Mutating a nanobody against an N-acetyltransferase

The surface this nanobody covered on [Ribosomal protein uS5]-alanine N-acetyltransferase ran from a helix that mixes charged and greasy side chains, across neighbouring beta strands, and out onto several loops. Every structure and outcome here is a computer prediction, and none was measured in a lab.

The target sequence: MEDRSTPERLYKRSGNLIVRTAEIDDASLISGYFQANREHLKPWEPTREEAFFERTGWAQRLIKLNELHKMGLAYYCLIINAETNEMLGTVSFSNLSRFPFHACNLGYSLAKDAQGNGYMRKALRMALDYMFEVQKMHRIMAGYIPHNERSAAVLQHLGFEKEGFAKDYLLIDGQWRDHVLTSLINPNWEDK

The starting nanobody: QVQLVESGGALVQPGGSLRLSCAASGRPFGFFMRRWYRQAPGKEREWVAYIDFGGFFKLYEDSVKGRFTISRDDARNTVYLQMNSLKPEDTAVYYCAALQDFFFDFDEYWGQGTQVTVSS

Here is the predicted structure of the unmutated complex.
């Protein structure tokens, strides 16, 4: 019986930041991050069930994320302070489509106390390079709520280009929110 | 209410064919990933086939490649699994599942299963 290899997992370090694929054993780390940042993230995210903030809820979620990773259909990464091992944020790739699209959606979050240090730009560069070079994506899409100036600046700095505007795109914190739609194209895509 | 119902399971001889259906109701599933799993007696549930929304990308577990085909009909809210060249090892309860990933909240539904038995 042959063991099926999990697709390559991300582990990259740059200075004081690690960006790595979430592991099954991260349930307490992740639930703690979302508990501590619950009010900070609330205006920018869909309403979550209580299990989302609980260790046991994340244990179940990580099992599903591991399955999707093995199938090459979603990737969930953590941003870690390399010196303290504190979780600083998340980077995720979902709604992944292979041929003929080779595309996915980017999501990310950063802890309140980690803002203003350039961590998200640095972490996203590492994760985007992984998705383009290792996971062979051609196109990565991201949306942001128009008044989310931090997200707009991060995406613009990374080279994401506006492609559209989606009215009432997502139900966020009890209200339907418009989104600016952006994308980033792999500069090194090789037609085979 | 939201419901997925498998049908088409039967007793068949080795080399035979079956077509399983998974009819969904209670909401549209056109933007859901659709999947088939199976669970043989005494074994863990295993993934069998996957089809993305849009139907362009299909993925199969290695032991069923070339024999099984997944398809979807979003107008009927139904997904199918065509099973050809059936082997005794394919004997299992077959479950369909639908998954939508919404900012890491997985909205997932499962059917109750349909029995497939392959024996002479």
């Amino acid at each position: 019986m042959e063991d099926r290899s999990t697709p390559e997992r991300l582990y990259k370090r740059s200075g004081n930041l690690i960006v790595r694929t979430a592991e099954i054993d991260d349930a307490s780390l992740i639930s703690g991050y979302f508990q501590a940042n619950r009010e900070h993230l609330k205006p920018w995210e869909p309403t979550r069930e209580e299990a989302f903030f609980e260790r046991t809820g994340w244990a179940q979620r990580l099992i599903k994320l591991n399955e999707l990773h093995k199938m090459g259909l979603a990737y969930y990464c953590l941003i870690i302070n390399a010196e303290t091992n504190e979780m600083l944020g998340t980077v995720s790739f979902s709604n992944l489509s292979r041929f003929p699209f080779h595309a996915c959606n980017l999501g990310y979050s950063l802890a309140k106390d980690a803002q203003g240090n350039g961590y998200m730009r640095k972490a996203l560069r590492m994760a985007l390079d992984y998705m383009f070079e290792v996971q062979k994506m051609h196109r990565i899409m991201a949306g942001y709520i128009p008044h989310n100036e931090r997200s707009a600046a991060v995406l613009q700095h990374l080279g994401f280009e506006k492609e559209g505007f989606a009215k009432d795109y997502l139900l966020i914190d009890g209200q339907w929110r418009d989104h600016v739609l952006t994308s980033l194209i792999n500069p090194n895509w090789e037609d085979k | 209410q939201v419901q997925l119902v498998e049908s088409g399971g039967a007793l068949v001889q080795p080399g035979g064919s079956l077509r399983l259906s998974c009819a969904a109701s209670g909401r549209p599933f056109g933007f859901f990933m659709r999947r088939w799993y199976r669970q043989a007696p005494g074994k863990e549930r295993e993934w069998v086939a996957y089809i993305d929304f849009g139907g362009f990308f299909k993925l199969y577990e290695d032991s069923v490649k070339g024999r099984f085909t997944i398809s979807r009909d979003d107008a009927r809210n139904t997904v199918y699994l065509q099973m050809n060249s059936l082997k005794p090892e394919d004997t299992a309860v077959y479950y369909c599942a639908a998954l939508q990933d919404f900012f890491f909240d997985f909205d997932e539904y499962w059917g109750q299963g349909t029995q497939v038995t392959v024996s002479s």

Residues are numbered sequentially along each chain, without an antibody scheme. At the start, the binder's CDR3 loop reached the target's helix and strands, while CDR2 lay against target Met71 and the loop around Arg98. Binder Arg35 and Tyr37 both engaged target Glu67. Each step mutated the best design so far, called the baseline.

The first step changed binder Phe103 to Gln. The phenylalanine had rested on target Leu170, with its backbone hydrogen-bonded to Arg48. For this variant, expected binding was on par with the baseline's, and the mutation was not kept. Glutamine retained the backbone bond and touched target Pro46 instead, suggesting that the ring was replaceable.

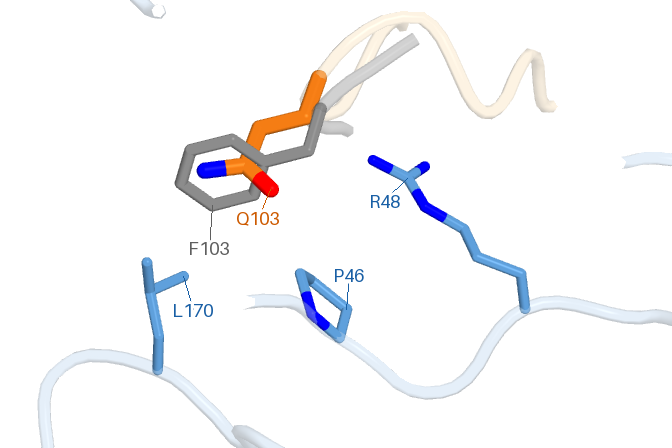
Binder Phe103 to Gln near target Pro46, Arg48 and Leu170, with the old side chain gray, the new one orange and target residues blue. The close-ups each come from a single predicted structure, whose polar contacts are dashed; a bond that most other predictions lack is treated as absent in the text.

Step two changed binder Phe106 to Ile, where the CDR3 ring had lain among target Arg61, Lys64, Leu65 and Leu68. With this mutation, predicted binding weakened, so the baseline stood. The variant could not be placed reliably on the target. A smaller, branched side chain may have covered the helix less well.

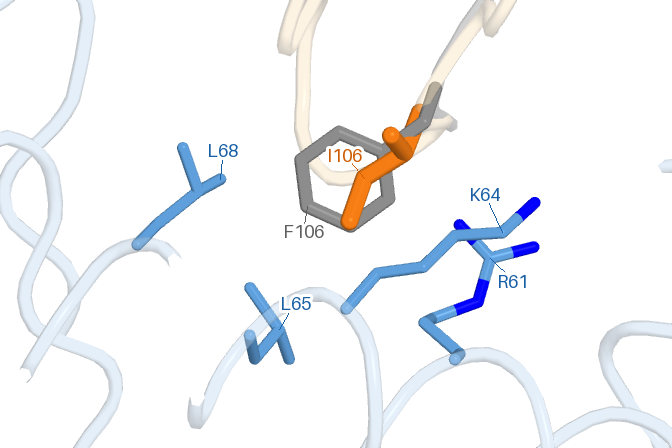
Binder Phe106 to Ile beside target Arg61, Lys64, Leu65 and Leu68.

Step three changed binder Gly54 to Asn, at a CDR2 position with no consistent target contact. Computed affinity improved, and Asn54 joined the baseline. The asparagine only grazed target Phe101, which hardly explained the gain. Replacing a flexible glycine may have steadied the loop.

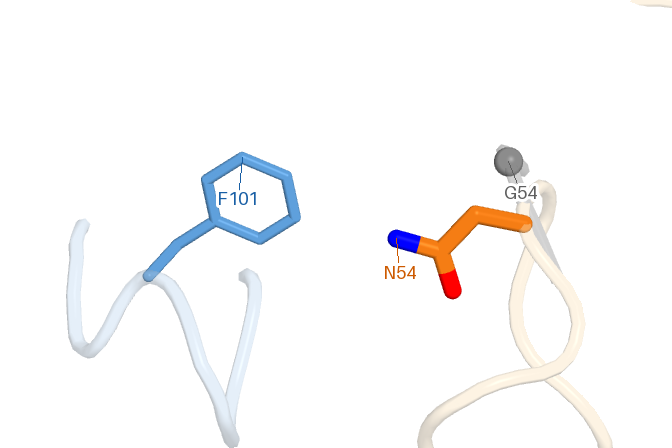
Binder Gly54 to Asn near target Phe101.

Step four paired binder Phe57 to Asp with Phe104 to Ile. The first ring, in CDR2, had touched target Glu2 and Arg98, and the second, in CDR3, Leu65, Tyr76, Ser92 and Ser94. What followed was enhanced binding in the prediction, and both were carried forward. Asp57 stayed against target Arg98 and formed a salt bridge with Arg4, while Ile104 kept its predecessor's contacts. Binder Asn54 also gained a hydrogen bond to the backbone of target Phe99. An acid plausibly suited the nearby arginines, but neither mutation could be credited alone.

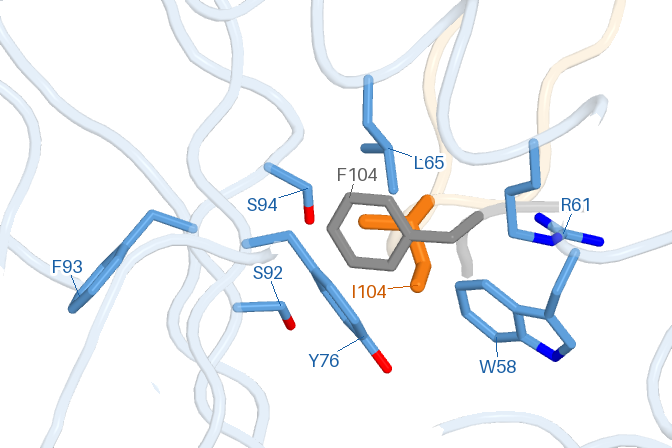
Binder Phe104 to Ile among target residues including Arg61, Leu65, Tyr76, Ser92 and Ser94.

Step five tried binder Phe106 to Ile on this newer baseline, where the ring covered target Lys64, Leu65 and Leu68. Introducing it sharply decreased predicted affinity, and it was dropped. Isoleucine reached the same residues, but binder Ile104 shifted off target Leu65 and binder Asp105 lost a salt bridge with target Arg61. The phenylalanine may have helped position its neighbours.

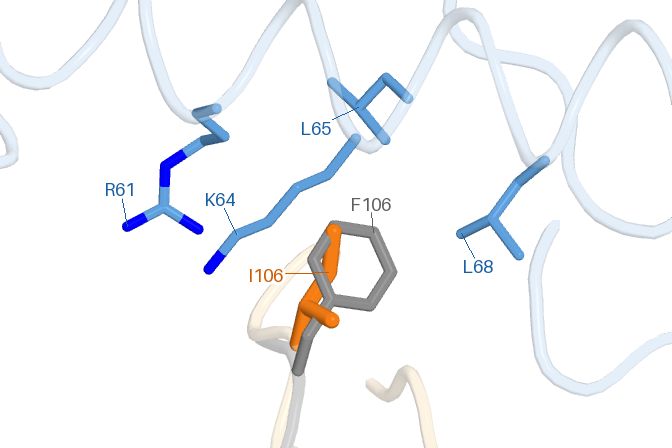
Binder Phe106 to Ile against target Arg61, Lys64, Leu65 and Leu68.

Step six changed binder Glu108 to Arg in CDR3, where the glutamate had made a salt bridge with target Lys64. Expected binding was far weaker than the baseline's, so Glu108 stayed. No dependable binding arrangement emerged. The likely cause was the charge reversal, which would set one positive side chain against another.

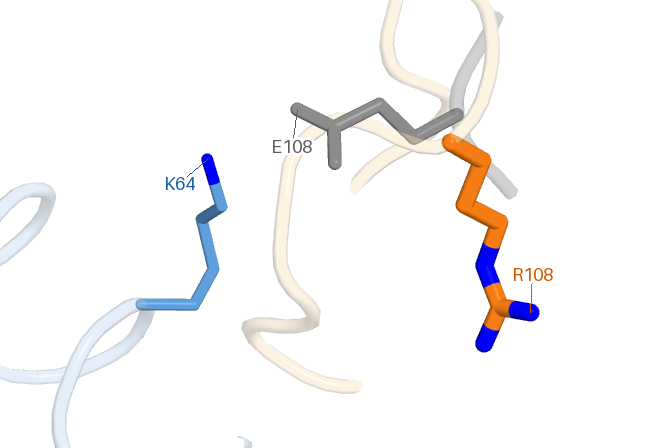
Binder Glu108 to Arg near target Lys64, with the variant laid onto the earlier design's pose.

Step seven changed binder Asp101 to Gln. This CDR3 aspartate had touched target Ser94 and hydrogen-bonded to the backbone of Asn95. With glutamine, modelled binding held steady, and the baseline remained. The hydrogen bond disappeared, but neighbouring binder residues picked up target Phe52, Trp58 and Gly107, perhaps offsetting the loss.

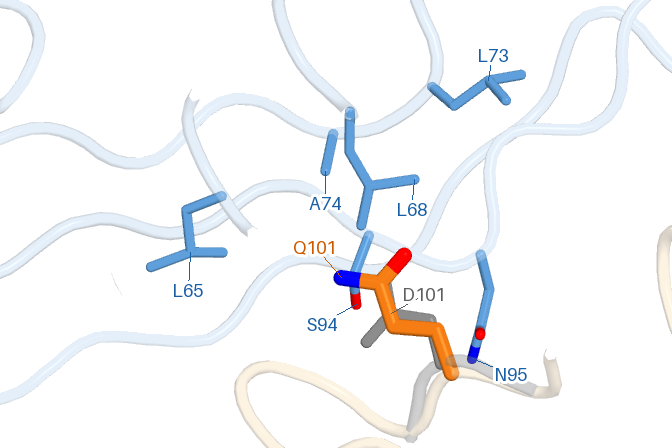
Binder Asp101 to Gln near target residues including Ser94 and Asn95.

Step eight combined binder Phe53 to His and Leu59 to Tyr in CDR2. The old residues had leaned on target Phe101 and Met71, respectively. Predicted affinity was reduced, and neither mutation was kept. Histidine only brushed target Ser97 and Phe101, tyrosine met Arg4 instead of Met71, and binder Asn54 lost its hydrogen bond. Giving up either hydrophobic contact could have been responsible.

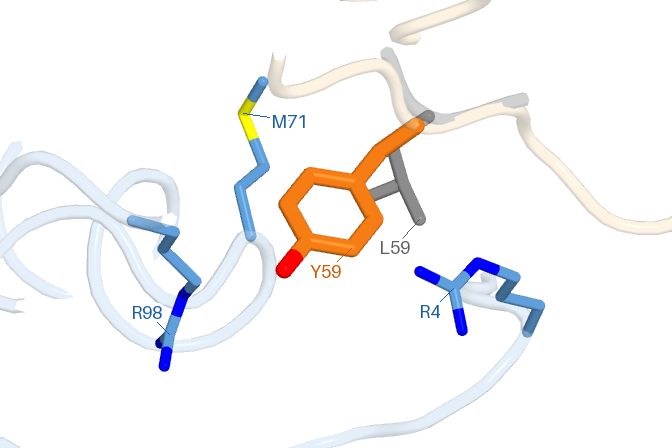
Binder Leu59 to Tyr with target Arg4, Met71 and Arg98.

Step nine changed binder Tyr50 to Leu and Phe106 to Tyr. Tyr50, in CDR2, had covered target Met71 and Leu73, while Phe106 lay along the helix. The result was a severe impairment of predicted binding, and the pair was discarded. The variant had no trustworthy placement to inspect. Losing a broad ring at one site, or adding a hydroxyl beside leucines at the other, may have spoiled the fit.

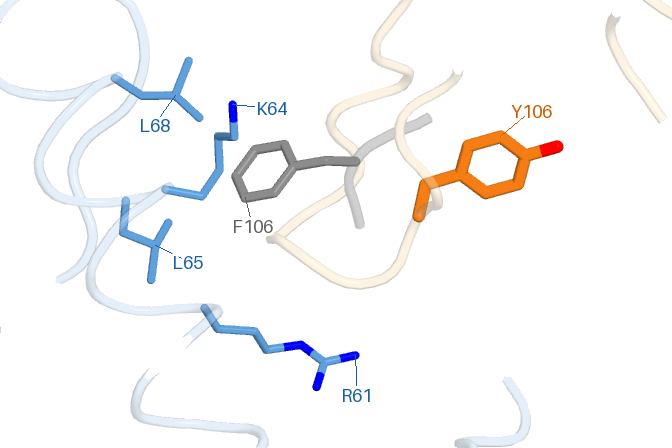
Binder Phe106 to Tyr beside target Arg61, Lys64, Leu65 and Leu68.

Step ten changed binder Tyr50 to Phe and Phe103 to Thr. Tyr50 sat on target Met71 and Leu73, and Phe103 now touched Asn105, with a backbone hydrogen bond to Ser94. Introducing the pair greatly decreased computed affinity, so the baseline stood. Phe50 kept the tyrosine's contacts, but Thr103 scarcely reached target Ser92 and Ser94, and binder Asn54 lost its hydrogen bond. Threonine may have been too short, though the missing tyrosine hydroxyl could also have mattered.

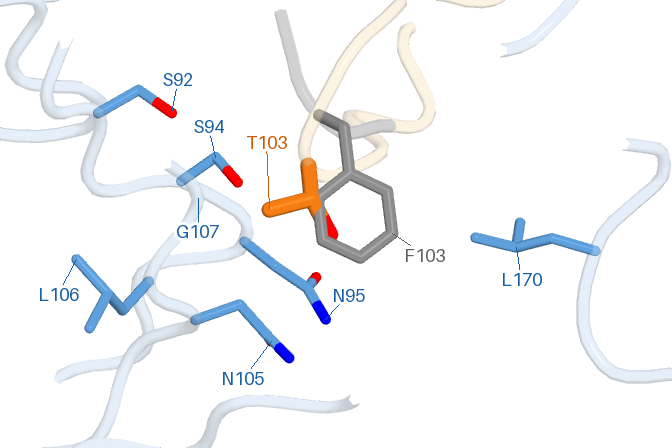
Binder Phe103 to Thr near target residues including Ser92, Ser94 and Asn105.

Step eleven changed binder Leu59 to Phe, where the leucine had rested against target Met71. This variant was expected to bind far more weakly than the baseline and was set aside. Its position on the target was uncertain. A rigid aromatic ring may have been too bulky for the space leucine occupied.

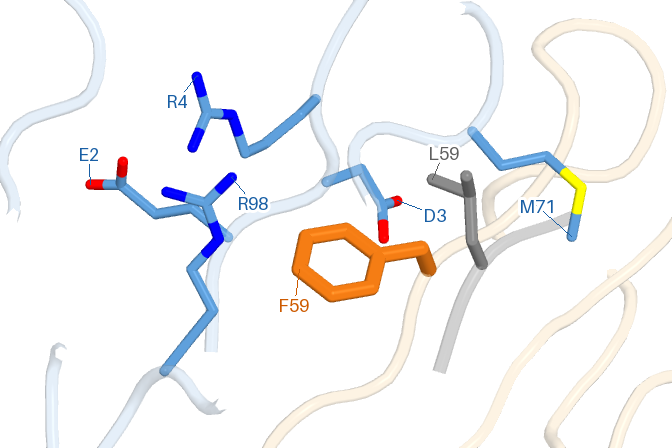
Binder Leu59 to Phe near target residues including Arg4, Met71 and Arg98.

Step twelve changed binder Phe103 to His, replacing the ring that lay on target Asn105. With histidine, predicted binding improved, making this the new baseline. His103 kept the backbone bond to target Ser94, added side-chain hydrogen bonds to Ser92 and Ser94, and nestled against Asn105, Leu106 and Gly107. Binder Ile104 moved from target Leu65 onto Phe52 and Trp58. A ring with polar nitrogens probably suited these serine-bearing strands because it could both fill the space and bond to their hydroxyls.

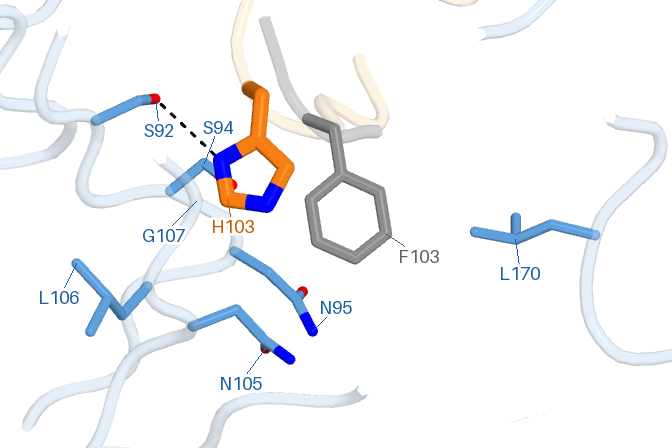
Binder Phe103 to His among target residues including Ser92, Ser94, Asn105, Leu106 and Gly107.

Step thirteen changed binder Phe53 to Asn and Asp57 to Ser. Phe53 had touched target Phe101, while Asp57 paired with Arg4 and lay against Arg98. Modelled affinity was greatly reduced, and both were rejected. Asn53 found no lasting partner, Ser57 only skimmed target Arg98, and binder Asn54 again lost its hydrogen bond. Removing an aromatic contact and a salt bridge together probably loosened CDR2.

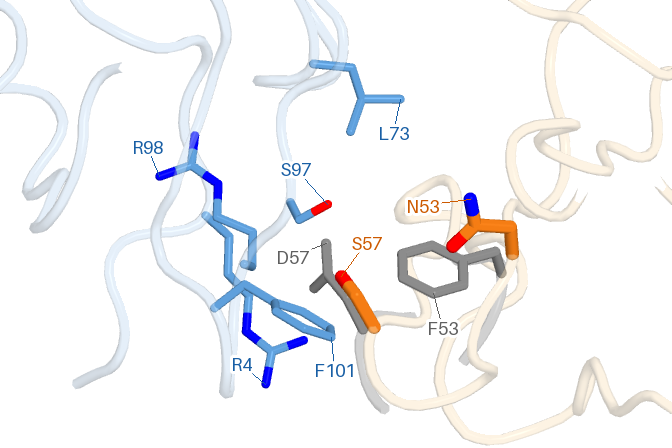
Binder Phe53 to Asn and Asp57 to Ser near target residues including Arg4, Arg98 and Phe101.

Step fourteen changed binder Leu59 to Thr and Asp101 to Gly. The leucine had contacted target Arg4 and Met71, and the aspartate had bonded to the backbone of Asn95. A large impairment of predicted binding followed, so neither was adopted. Threonine made only glancing contact, glycine made none consistently, and binder Tyr50 came away from target Met71. Poorer coverage of that methionine, a floppier CDR3, or both could explain it.

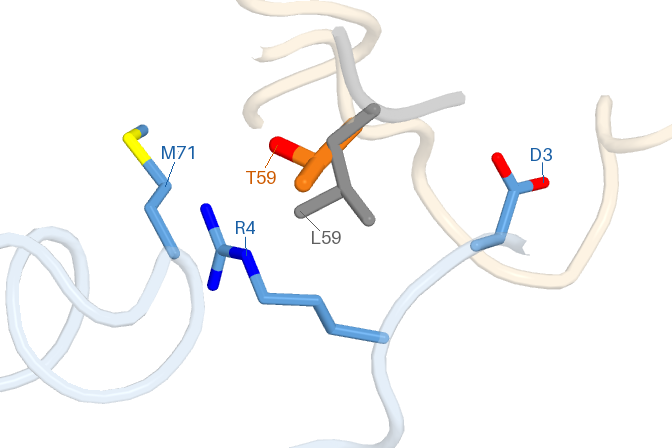
Binder Leu59 to Thr with target Asp3, Arg4 and Met71.

Step fifteen changed binder Asp105 to Tyr and Glu108 to Tyr. These CDR3 acids had formed salt bridges with target Arg48 and Lys64, respectively. Introducing the tyrosines steeply decreased predicted affinity, and the baseline remained. No reliable complex emerged, plausibly because bulky neutral rings could not replace the charge pairing.

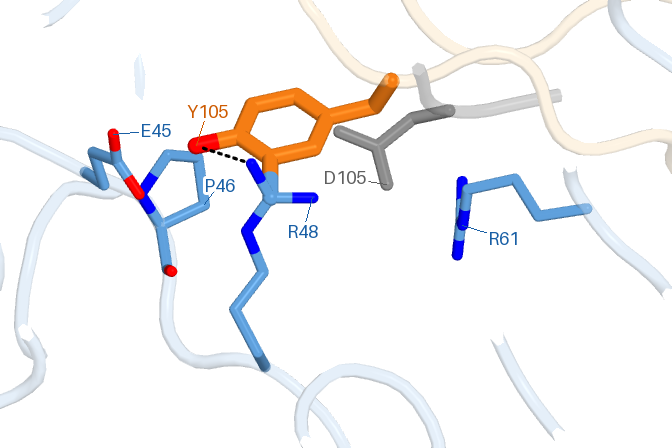
Binder Asp105 to Tyr near target Glu45, Pro46, Arg48 and Arg61.

Step sixteen changed binder Tyr50 to Leu and Leu99 to Trp. Tyr50 had spanned target Met71 and Leu73, and Leu99, in CDR3, had touched Leu68. Expected binding was much weaker than the baseline's, and the pair was dropped. Leu50 reached target Met71 but not Leu73, while Trp99 still met Leu68. Lost coverage or crowding by tryptophan may have contributed, though the contacts changed little for so large a fall.

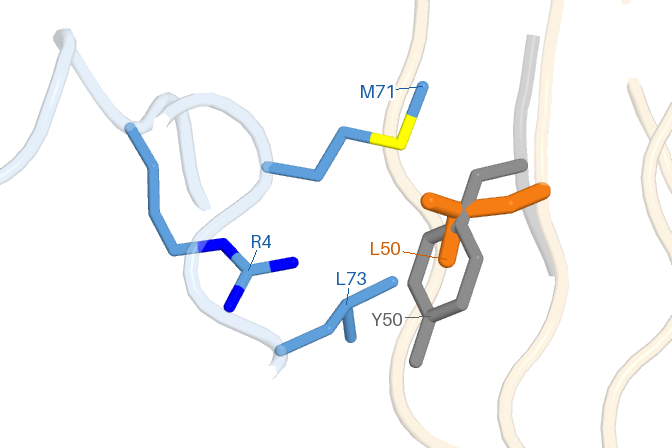
Binder Tyr50 to Leu with target Arg4, Met71 and Leu73.

Step seventeen changed binder His103 to Gly and Ile104 to Thr. The histidine had bonded to target Ser92 and Ser94, and the isoleucine had sat among Phe52, Trp58 and Tyr76. With both mutations, computed binding weakened, and neither was kept. Gly103 hardly met target Ser94, while Thr104 left the aromatic cluster for Pro46. Binder Asp105 swapped its salt bridge from target Arg48 to Arg61. The smaller residues probably left this part of the surface underfilled.

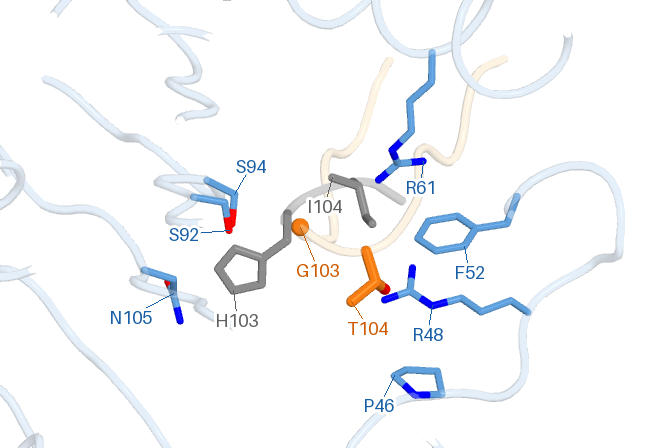
Binder His103 to Gly and Ile104 to Thr near target residues including Pro46, Phe52, Ser92 and Ser94.

The best design overall came from step twelve and carried Gly54 to Asn, Phe57 to Asp, Phe103 to His and Phe104 to Ile. It was predicted to bind far better than the starting nanobody, with a confidently modelled interface.

Its sequence: QVQLVESGGALVQPGGSLRLSCAASGRPFGFFMRRWYRQAPGKEREWVAYIDFNGFDKLYEDSVKGRFTISRDDARNTVYLQMNSLKPEDTAVYYCAALQDFHIDFDEYWGQGTQVTVSS

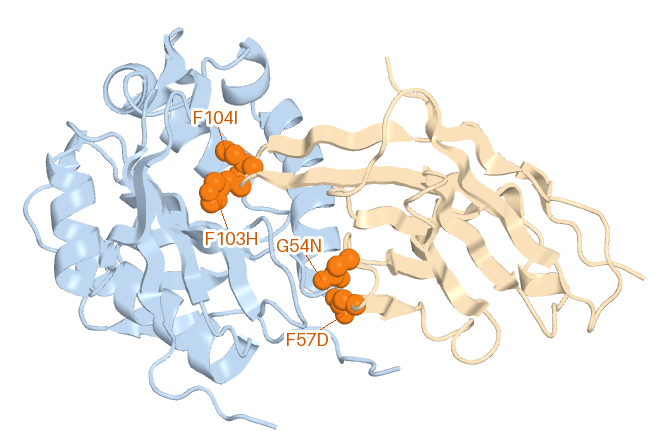
The whole final complex, with the target pale blue, the binder pale orange and the side chains that differ from the start as orange spheres.

Against this target, the predictions favored a CDR3 that matched each patch it crossed. That meant histidine at binder position 103 for target Ser92 and Ser94, a hydrophobic residue such as isoleucine at 104 for the aromatic cluster, and phenylalanine at 106 along the helix. They also favored acids at binder positions 105 and 108, facing target Arg48 and Lys64, although only 108 was tested alone.

In CDR2, the predictions favored asparagine over glycine at 54 and leucine at 59 beside target Met71. Paired mutations suggested, less directly, keeping Tyr50 and Phe53 on their hydrophobic partners and Asp57 near the target's arginines. The changes to avoid were isoleucine at 106, a positive charge at 108, an aromatic ring at 59, and combinations that shrank well-seated side chains until they lost their contacts.